# Substitutions in a minibinder against *Porphyromonas gingivalis* dUTPase

The target was deoxyuridine 5'-triphosphate nucleotidohydrolase (dUTPase) from *Porphyromonas gingivalis*.

Target sequence: MKIKIINRSHHPLPTYATSASAGMDLRASIEEPITLLPLERRLIPTGLFIELPVGYEAQIRPRSGLALRHGITLVNSPGTIDADYRGEIGIIMINLSNTPFTIADGERICQLVIARHEQAEWVLTDELADTERGAGGFGHTGKE

Starting binder: EIRVKVKGVSRKRAERIIRKVIRKAKRMERKGYDIFITKEEEDGMELLYIAEGELYLLLLYYRNKVYVRGSESFELAKYLLKLLKQ

This is the structural model for those sequences.
């Protein structure tokens, strides 16, 4: 699928690592290192701007290595980029560890996934069809 | 909050400053202060973090620059700034 991209960073465009990759790593585009203290969150710019086709979203997801080794995740994971958004892709990173973490320019800080989506049309009703599961999500008396 | 960037700092000078700050922090710890110290080195970056409750000091060395963040009332942060002026 072809997607228009503007790159205002000095880093290479993101790429898929293999033909089986679901996402691409995005890099920080920052003039100076950013250090996240414990529980600190910051908006990290990427210098990237995309134009998604209608019917597609982009999802911003944490990198598993940063999550496991450094307690780094995204506040709004997964972040949703709508097809009509034209602003810079910004990454809302948070440090859930008890030690600081420093983001250097060009560091791979998140993963971008392109996904097809649907829009719901509601059919208002007084009843739903019965199923064996019913309202019992976490056993017979799950929260409804 | 203290925020300072100092250019033209050699790695050797930065490491000497870090050692002095750690030594002072350990003296405070022996006097009964609840001091948390971490030091990490990765990819040409050296990071020192020292906290006492809500007071903190952060020193990042990267590409011949030192970046300092810290609580204005933290004595270690004041000490670090003094060392950087020498």

All structures and binding changes described here were computed by a model, and none was measured.

## 1. p.Tyr67Trp

In the starting binder, Tyr67 on strand 5 hydrogen-bonded to target Glu32 and packed against both it and Pro33. Compared with the parent (the best design so far), p.Tyr67Trp produced equivalent predicted binding. Tryptophan made the same contacts, so its larger ring apparently added nothing, and the parent was kept.

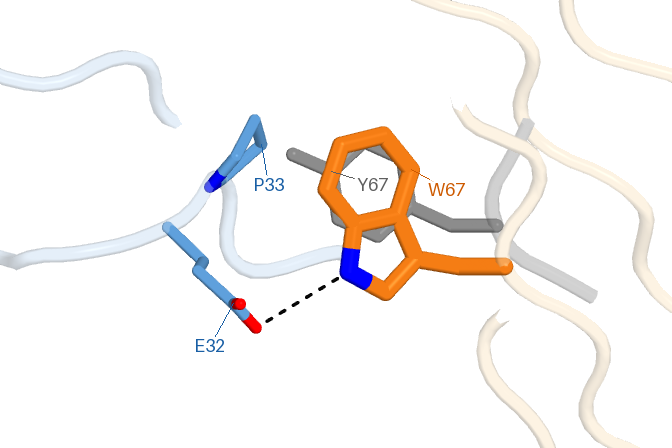
The p.Tyr67Trp site with target Glu32 and Pro33, showing the old side chain in gray, the new one in orange and target residues in blue. Dashes in these pictures mark polar contacts in a single prediction; some don't hold up in repeat predictions, and the text doesn't count them.

## 2. p.Tyr49Glu

Binder Tyr49, on strand 3, lay against target Leu37 and Pro100. The model flagged p.Tyr49Glu as probably binding far more loosely than the parent. The mutant could not be placed reliably on the target. A likely cause was the exchange of an aromatic ring for a charge beside nonpolar side chains.

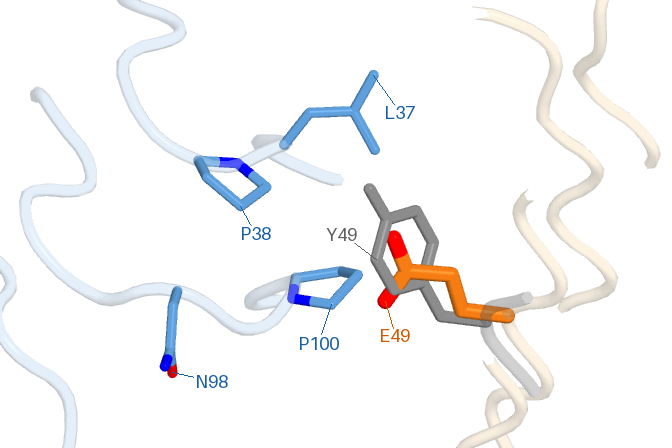
The p.Tyr49Glu substitution with target Leu37, Pro38, Asn98 and Pro100.

## 3. p.Tyr49Trp

The next substitution enlarged the same binder ring over target Leu37 and Pro100. The p.Tyr49Trp mutant was predicted to bind about as well as the parent. Tryptophan kept Pro100 and traded Leu37 for Pro38, while binder Phe36 left target Thr99. Either aromatic side chain seemed able to cover this patch, and tyrosine stayed.

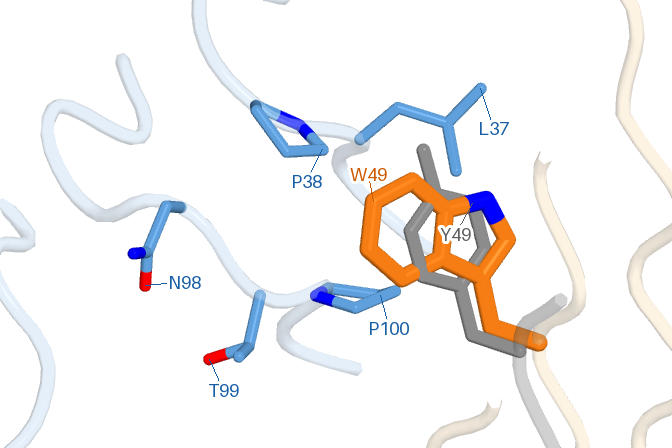
The p.Tyr49Trp substitution among target Leu37, Pro38, Asn98, Thr99 and Pro100.

## 4. p.Tyr67Phe

Phenylalanine removed the hydroxyl with which binder Tyr67, resting on target Glu32 and Pro33, hydrogen-bonded to Glu32. In the model, p.Tyr67Phe seemed neutral for binding and was not kept. The ring now touched only Glu32, which gained a salt bridge from binder Lys65. Binder Met45 shifted from target Ala104 to Pro33, and binder Leu60 left target Thr102. The hydrogen bond looked dispensable, perhaps because the salt bridge compensated.

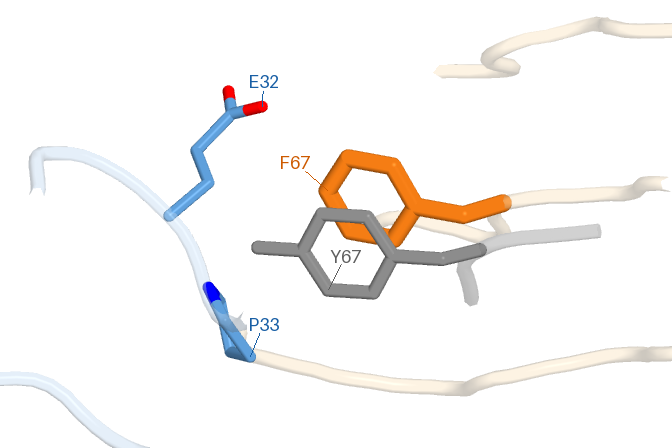
The p.Tyr67Phe substitution beside target Glu32 and Pro33.

## 5. p.Glu42Tyr

Binder Glu42, on strand 2, only grazed His70 in a target helix. The p.Glu42Tyr substitution left predicted affinity essentially unchanged. Tyrosine hydrogen-bonded to the backbone of target Thr102, but binder Tyr67 stopped packing against target Glu32. The gain and loss may have cancelled, and the parent stood.

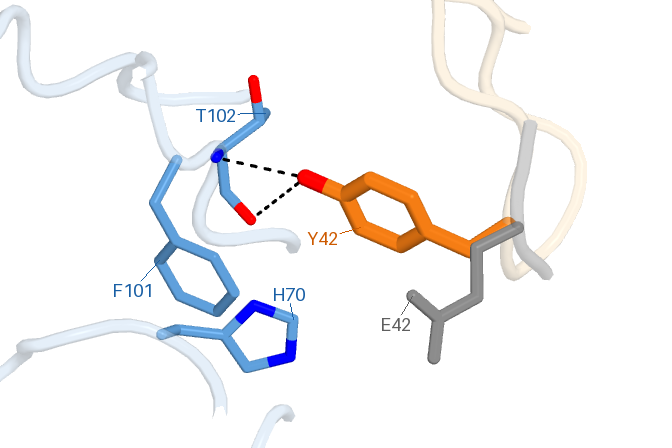
The p.Glu42Tyr substitution near target His70, Phe101 and Thr102.

## 6. p.Arg69Thr

Binder Arg69, on strand 5, hydrogen-bonded to the backbone of target Thr35, packed on Leu37 and formed a salt bridge with Glu40, though it also lay near the target's like-charged Arg42. Relative to the parent, p.Arg69Thr gave looser predicted binding. No dependable binding geometry emerged. Short, uncharged threonine presumably could not replace arginine's long-reaching contacts.

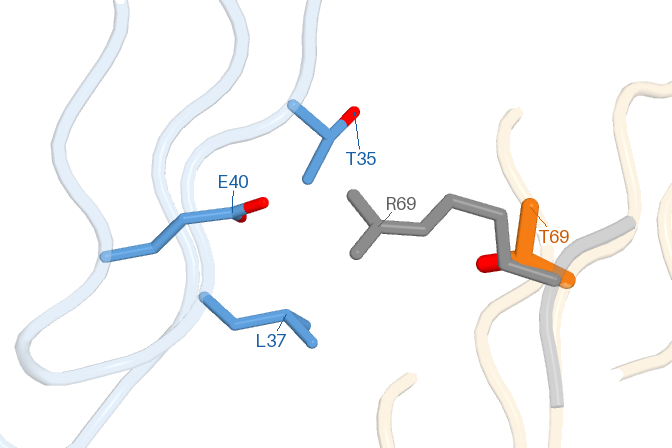
The p.Arg69Thr substitution with target Thr35, Leu37 and Glu40.

## 7. p.Lys5Tyr

On strand 1, binder Lys5 lay along target Glu32 and formed a salt bridge with it. The p.Lys5Tyr mutant was flagged in the model as probably a looser binder than the parent. Its placement was uncertain, so its contacts could not be read. Losing the positive charge opposite Glu32 was a plausible cause.

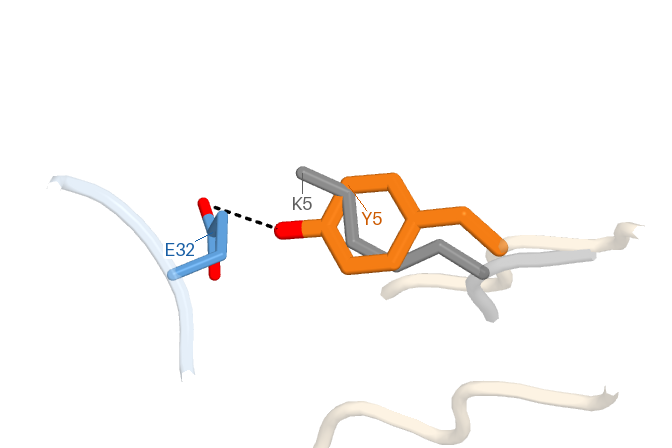
The p.Lys5Tyr substitution opposite target Glu32.

## 8. p.Arg69Trp

Tryptophan put a bulky ring where binder Arg69 met target Thr35, Leu37 and Glu40. The p.Arg69Trp mutant was predicted to bind far worse than the parent, and the model settled on no convincing complex. Tryptophan offers nonpolar surface, but it cannot form a salt bridge and may have fitted this space poorly.

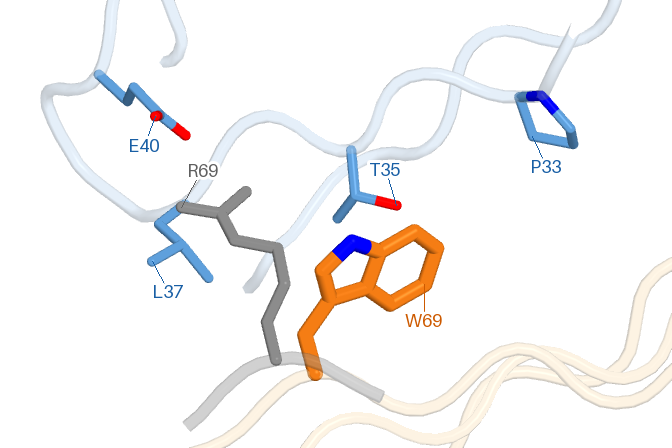
The p.Arg69Trp substitution with target Pro33, Thr35, Leu37 and Glu40.

## 9. p.Tyr49Asn

A small, neutral amide replaced the binder ring covering target Leu37 and Pro100. By the prediction, p.Tyr49Asn seemed to hurt binding. Asparagine retained only Pro100, while binder Phe36 and Leu58 lost target Thr99 and Thr35, respectively. Together, the substitutions at position 49 suggested that a broad aromatic surface mattered and that a negative charge made its loss costlier.

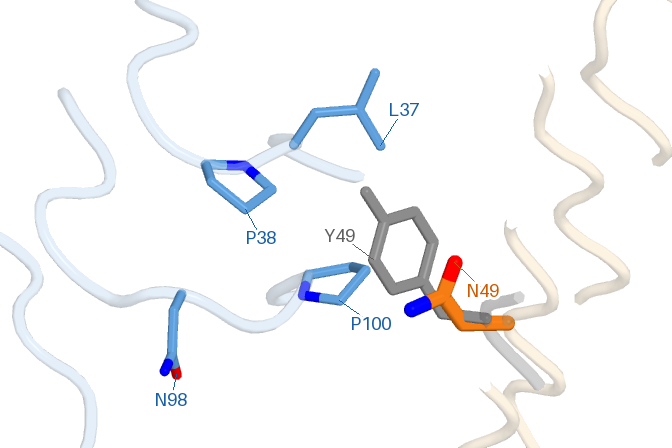
The p.Tyr49Asn substitution with target Leu37, Pro38, Asn98 and Pro100.

## 10. p.Arg69Lys

Lysine preserved the positive charge of binder Arg69, which contacted target Thr35, Leu37 and Glu40. The p.Arg69Lys substitution severely compromised predicted affinity, and the complex could not be modelled with confidence. Charge alone was evidently insufficient. Arginine's longer reach and flat guanidinium group probably let it engage the Thr35 backbone and Glu40 together, as none of its replacements could.

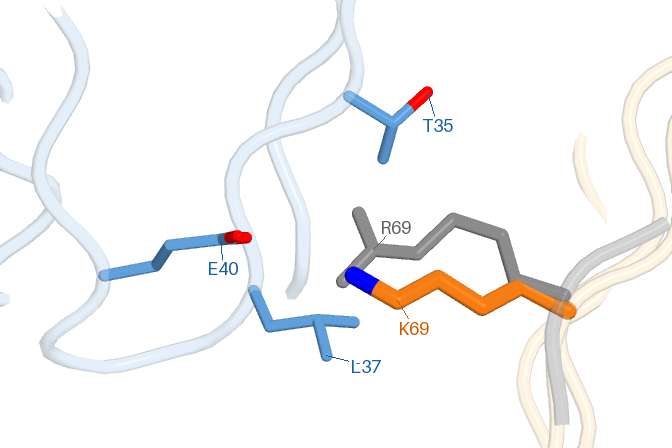
The p.Arg69Lys substitution with target Thr35, Leu37 and Glu40.

## 11. p.Tyr62Glu

Binder Tyr62, on strand 4, rested on Pro33 in a target loop. Against the parent, p.Tyr62Glu produced weaker predicted binding. Glutamate still touched Pro33, but binder Met45 lost target Ala104. An aromatic face probably suited the proline ring better than a carboxylate did, so the starting design remained the parent.

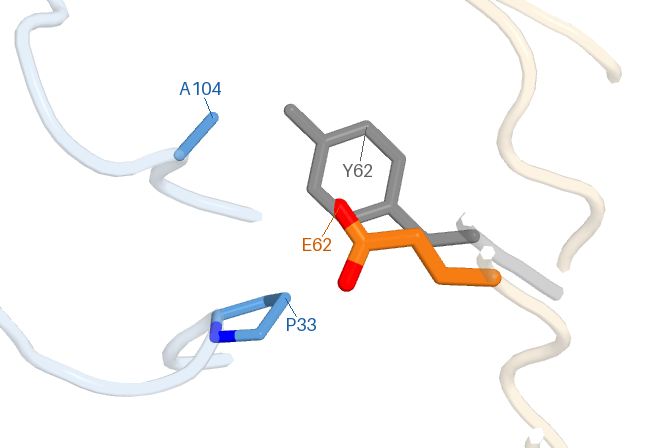
The p.Tyr62Glu substitution near target Pro33 and Ala104.

## 12. p.Leu58Val

Binder Leu58, also on strand 4, packed against target Thr35 and Pro100. The model flagged p.Leu58Val as probably binding far more tightly, and this mutant became the parent. Valine only brushed target Thr35 and Leu37, while binder Tyr49 and Tyr67 stopped packing on target Leu37 and Glu32, respectively. These contacts did not explain the gain. Possibly the smaller, beta-branched residue, which favors strands, let the sheet sit more comfortably.

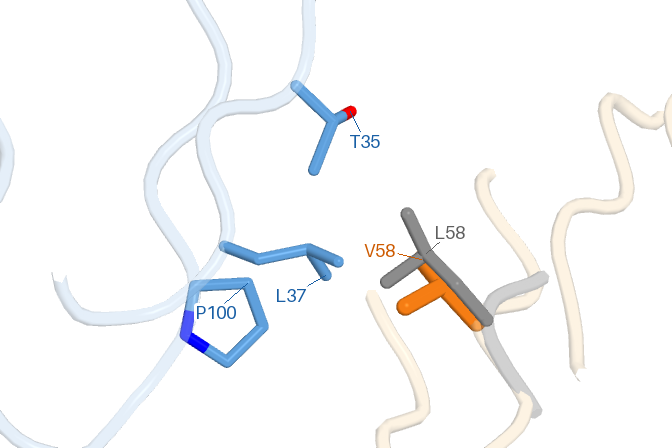
The p.Leu58Val substitution with target Thr35, Leu37 and Pro100.

## 13. p.Met45Ile

On strand 3, binder Met45 spanned target Thr102 and Ala104. The p.Met45Ile mutant was expected to bind worse than the Val58 parent and was set aside. Isoleucine held Thr102 but missed Ala104, suggesting that methionine's length and flexibility mattered beyond its nonpolar character.

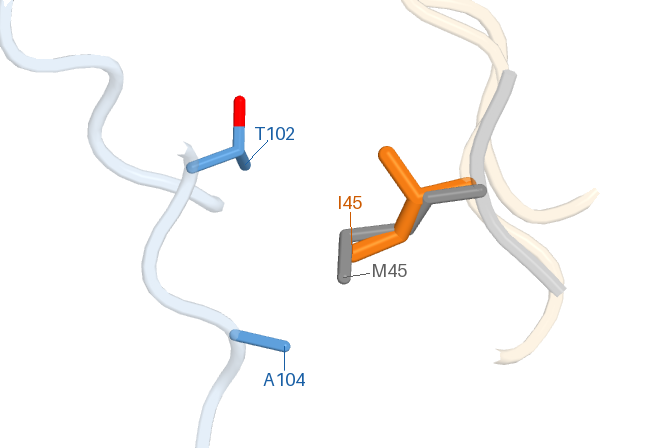
The p.Met45Ile substitution beside target Thr102 and Ala104.

## 14. p.Leu47Gln

Binder Leu47, further along strand 3, packed on target Pro100. In the calculation, p.Leu47Gln seemed to help binding, and it joined Val58 in the parent. Glutamine kept the packing and added hydrogen bonds to the Pro100 backbone and to target Thr102. Its amide likely satisfied polar groups that leucine could only cover.

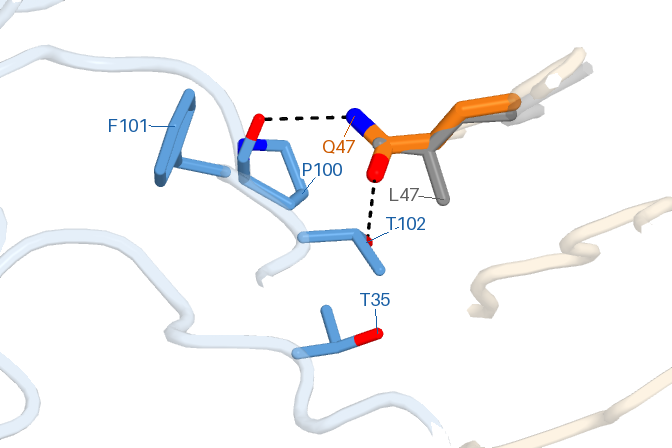
The p.Leu47Gln substitution with target Thr35, Pro100, Phe101 and Thr102.

## 15. p.Thr38Ile

Binder Thr38, on strand 2, sat against Thr99 in a target loop. The p.Thr38Ile substitution lowered predicted affinity and was dropped. Isoleucine made only glancing contact with Thr99, and binder Gln47 no longer packed on target Pro100. The larger side chain, lacking a hydroxyl, may have disturbed the fit along this loop.

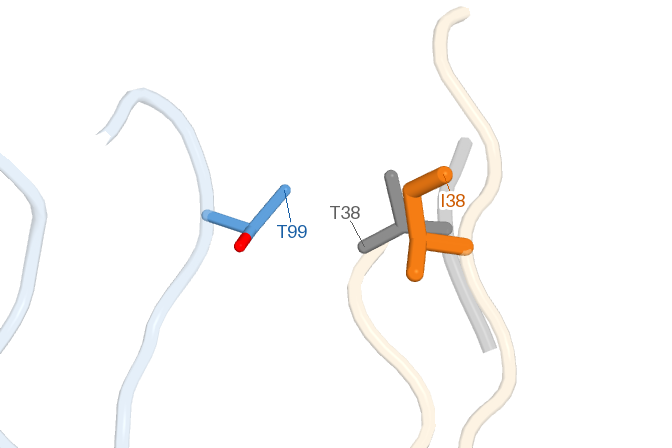
The p.Thr38Ile substitution opposite target Thr99.

## 16. p.Glu42Arg

In the parent carrying Val58 and Gln47, binder Glu42 hydrogen-bonded to target His70. Compared with that parent, p.Glu42Arg produced tighter predicted binding and was carried forward. Arginine packed on target Phe101, hydrogen-bonded to the Thr102 backbone and formed a salt bridge with Glu107. Binder Thr38 gained a hydrogen bond to target Thr99 and binder Val58 reached target Pro100, although binder Phe36 left Thr99. Tyrosine had bonded to the same backbone without benefit in an earlier parent, so the salt bridge and added packing probably made the difference.

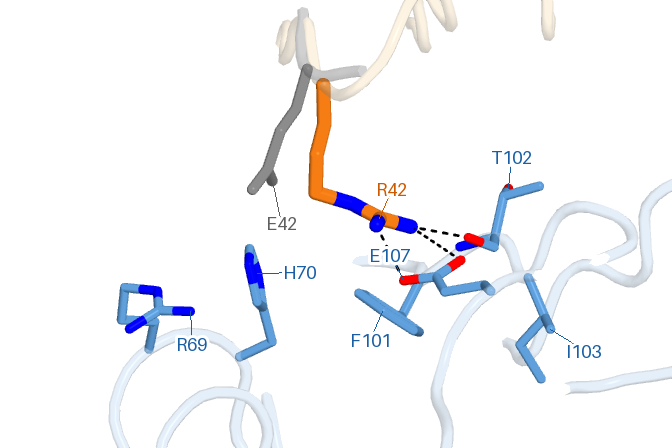
The p.Glu42Arg substitution with target His70, Phe101, Thr102 and Glu107.

## 17. p.Leu60Val

Binder Leu60, on strand 4, touched target Pro33 and Thr102. The model rated p.Leu60Val as probably indistinguishable from the parent in binding, so leucine stayed. Valine retained only Thr102. Binder Lys5 and Tyr67 gained packing on target Glu32, as did binder Phe36 on target Thr99, but the hydrogen bonds from binder Thr38 and Tyr67 disappeared. These changes apparently balanced out.

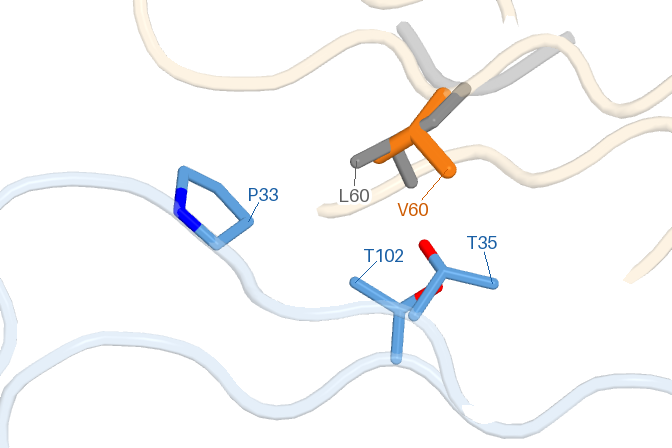
The p.Leu60Val substitution with target Pro33, Thr35 and Thr102.

## What the predictions favored

The best design combined p.Leu58Val, p.Leu47Gln and p.Glu42Arg. It had a confidently modelled interface and was predicted to bind far better than the starting binder.

Final binder: EIRVKVKGVSRKRAERIIRKVIRKAKRMERKGYDIFITKEERDGMEQLYIAEGELYLVLLYYRNKVYVRGSESFELAKYLLKLLKQ

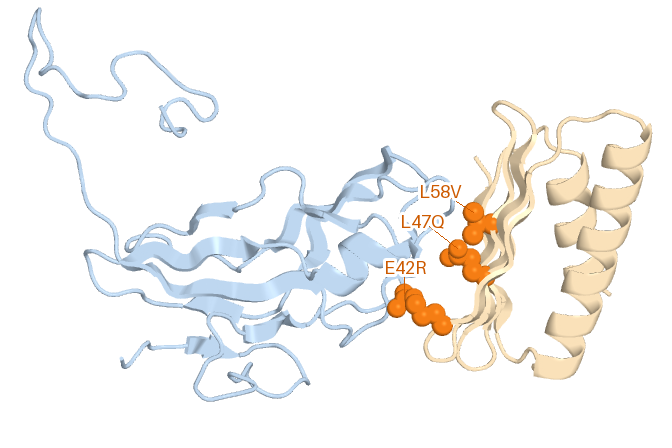
The final complex, with the target in pale blue, the binder in pale orange and side chains that differ from the start as orange spheres.

The predictions favored positive binder side chains opposite the target's glutamates: Lys5 at Glu32, Arg42 at Glu107 and Arg69 at Glu40. Both arginines also hydrogen-bonded to the target backbone. Along the target stretch from Thr99 to Ala104, the model preferred the binder's small polar Thr38, hydrogen-bonding Gln47 and long, flexible Met45.

Aromatic rings suited binder position 49, over target Pro100, and position 62, over target Pro33. Compact valine at binder position 58 gave the largest predicted gain. Position 67 tolerated each aromatic residue tried, and position 60 accepted leucine or valine.

The changes to avoid in the binder, according to the predictions, were replacing Arg69 (even with lysine), trading the rings at 49 or 62 for acidic or small polar residues, removing the charge at 5, and placing isoleucine at 38 or 45.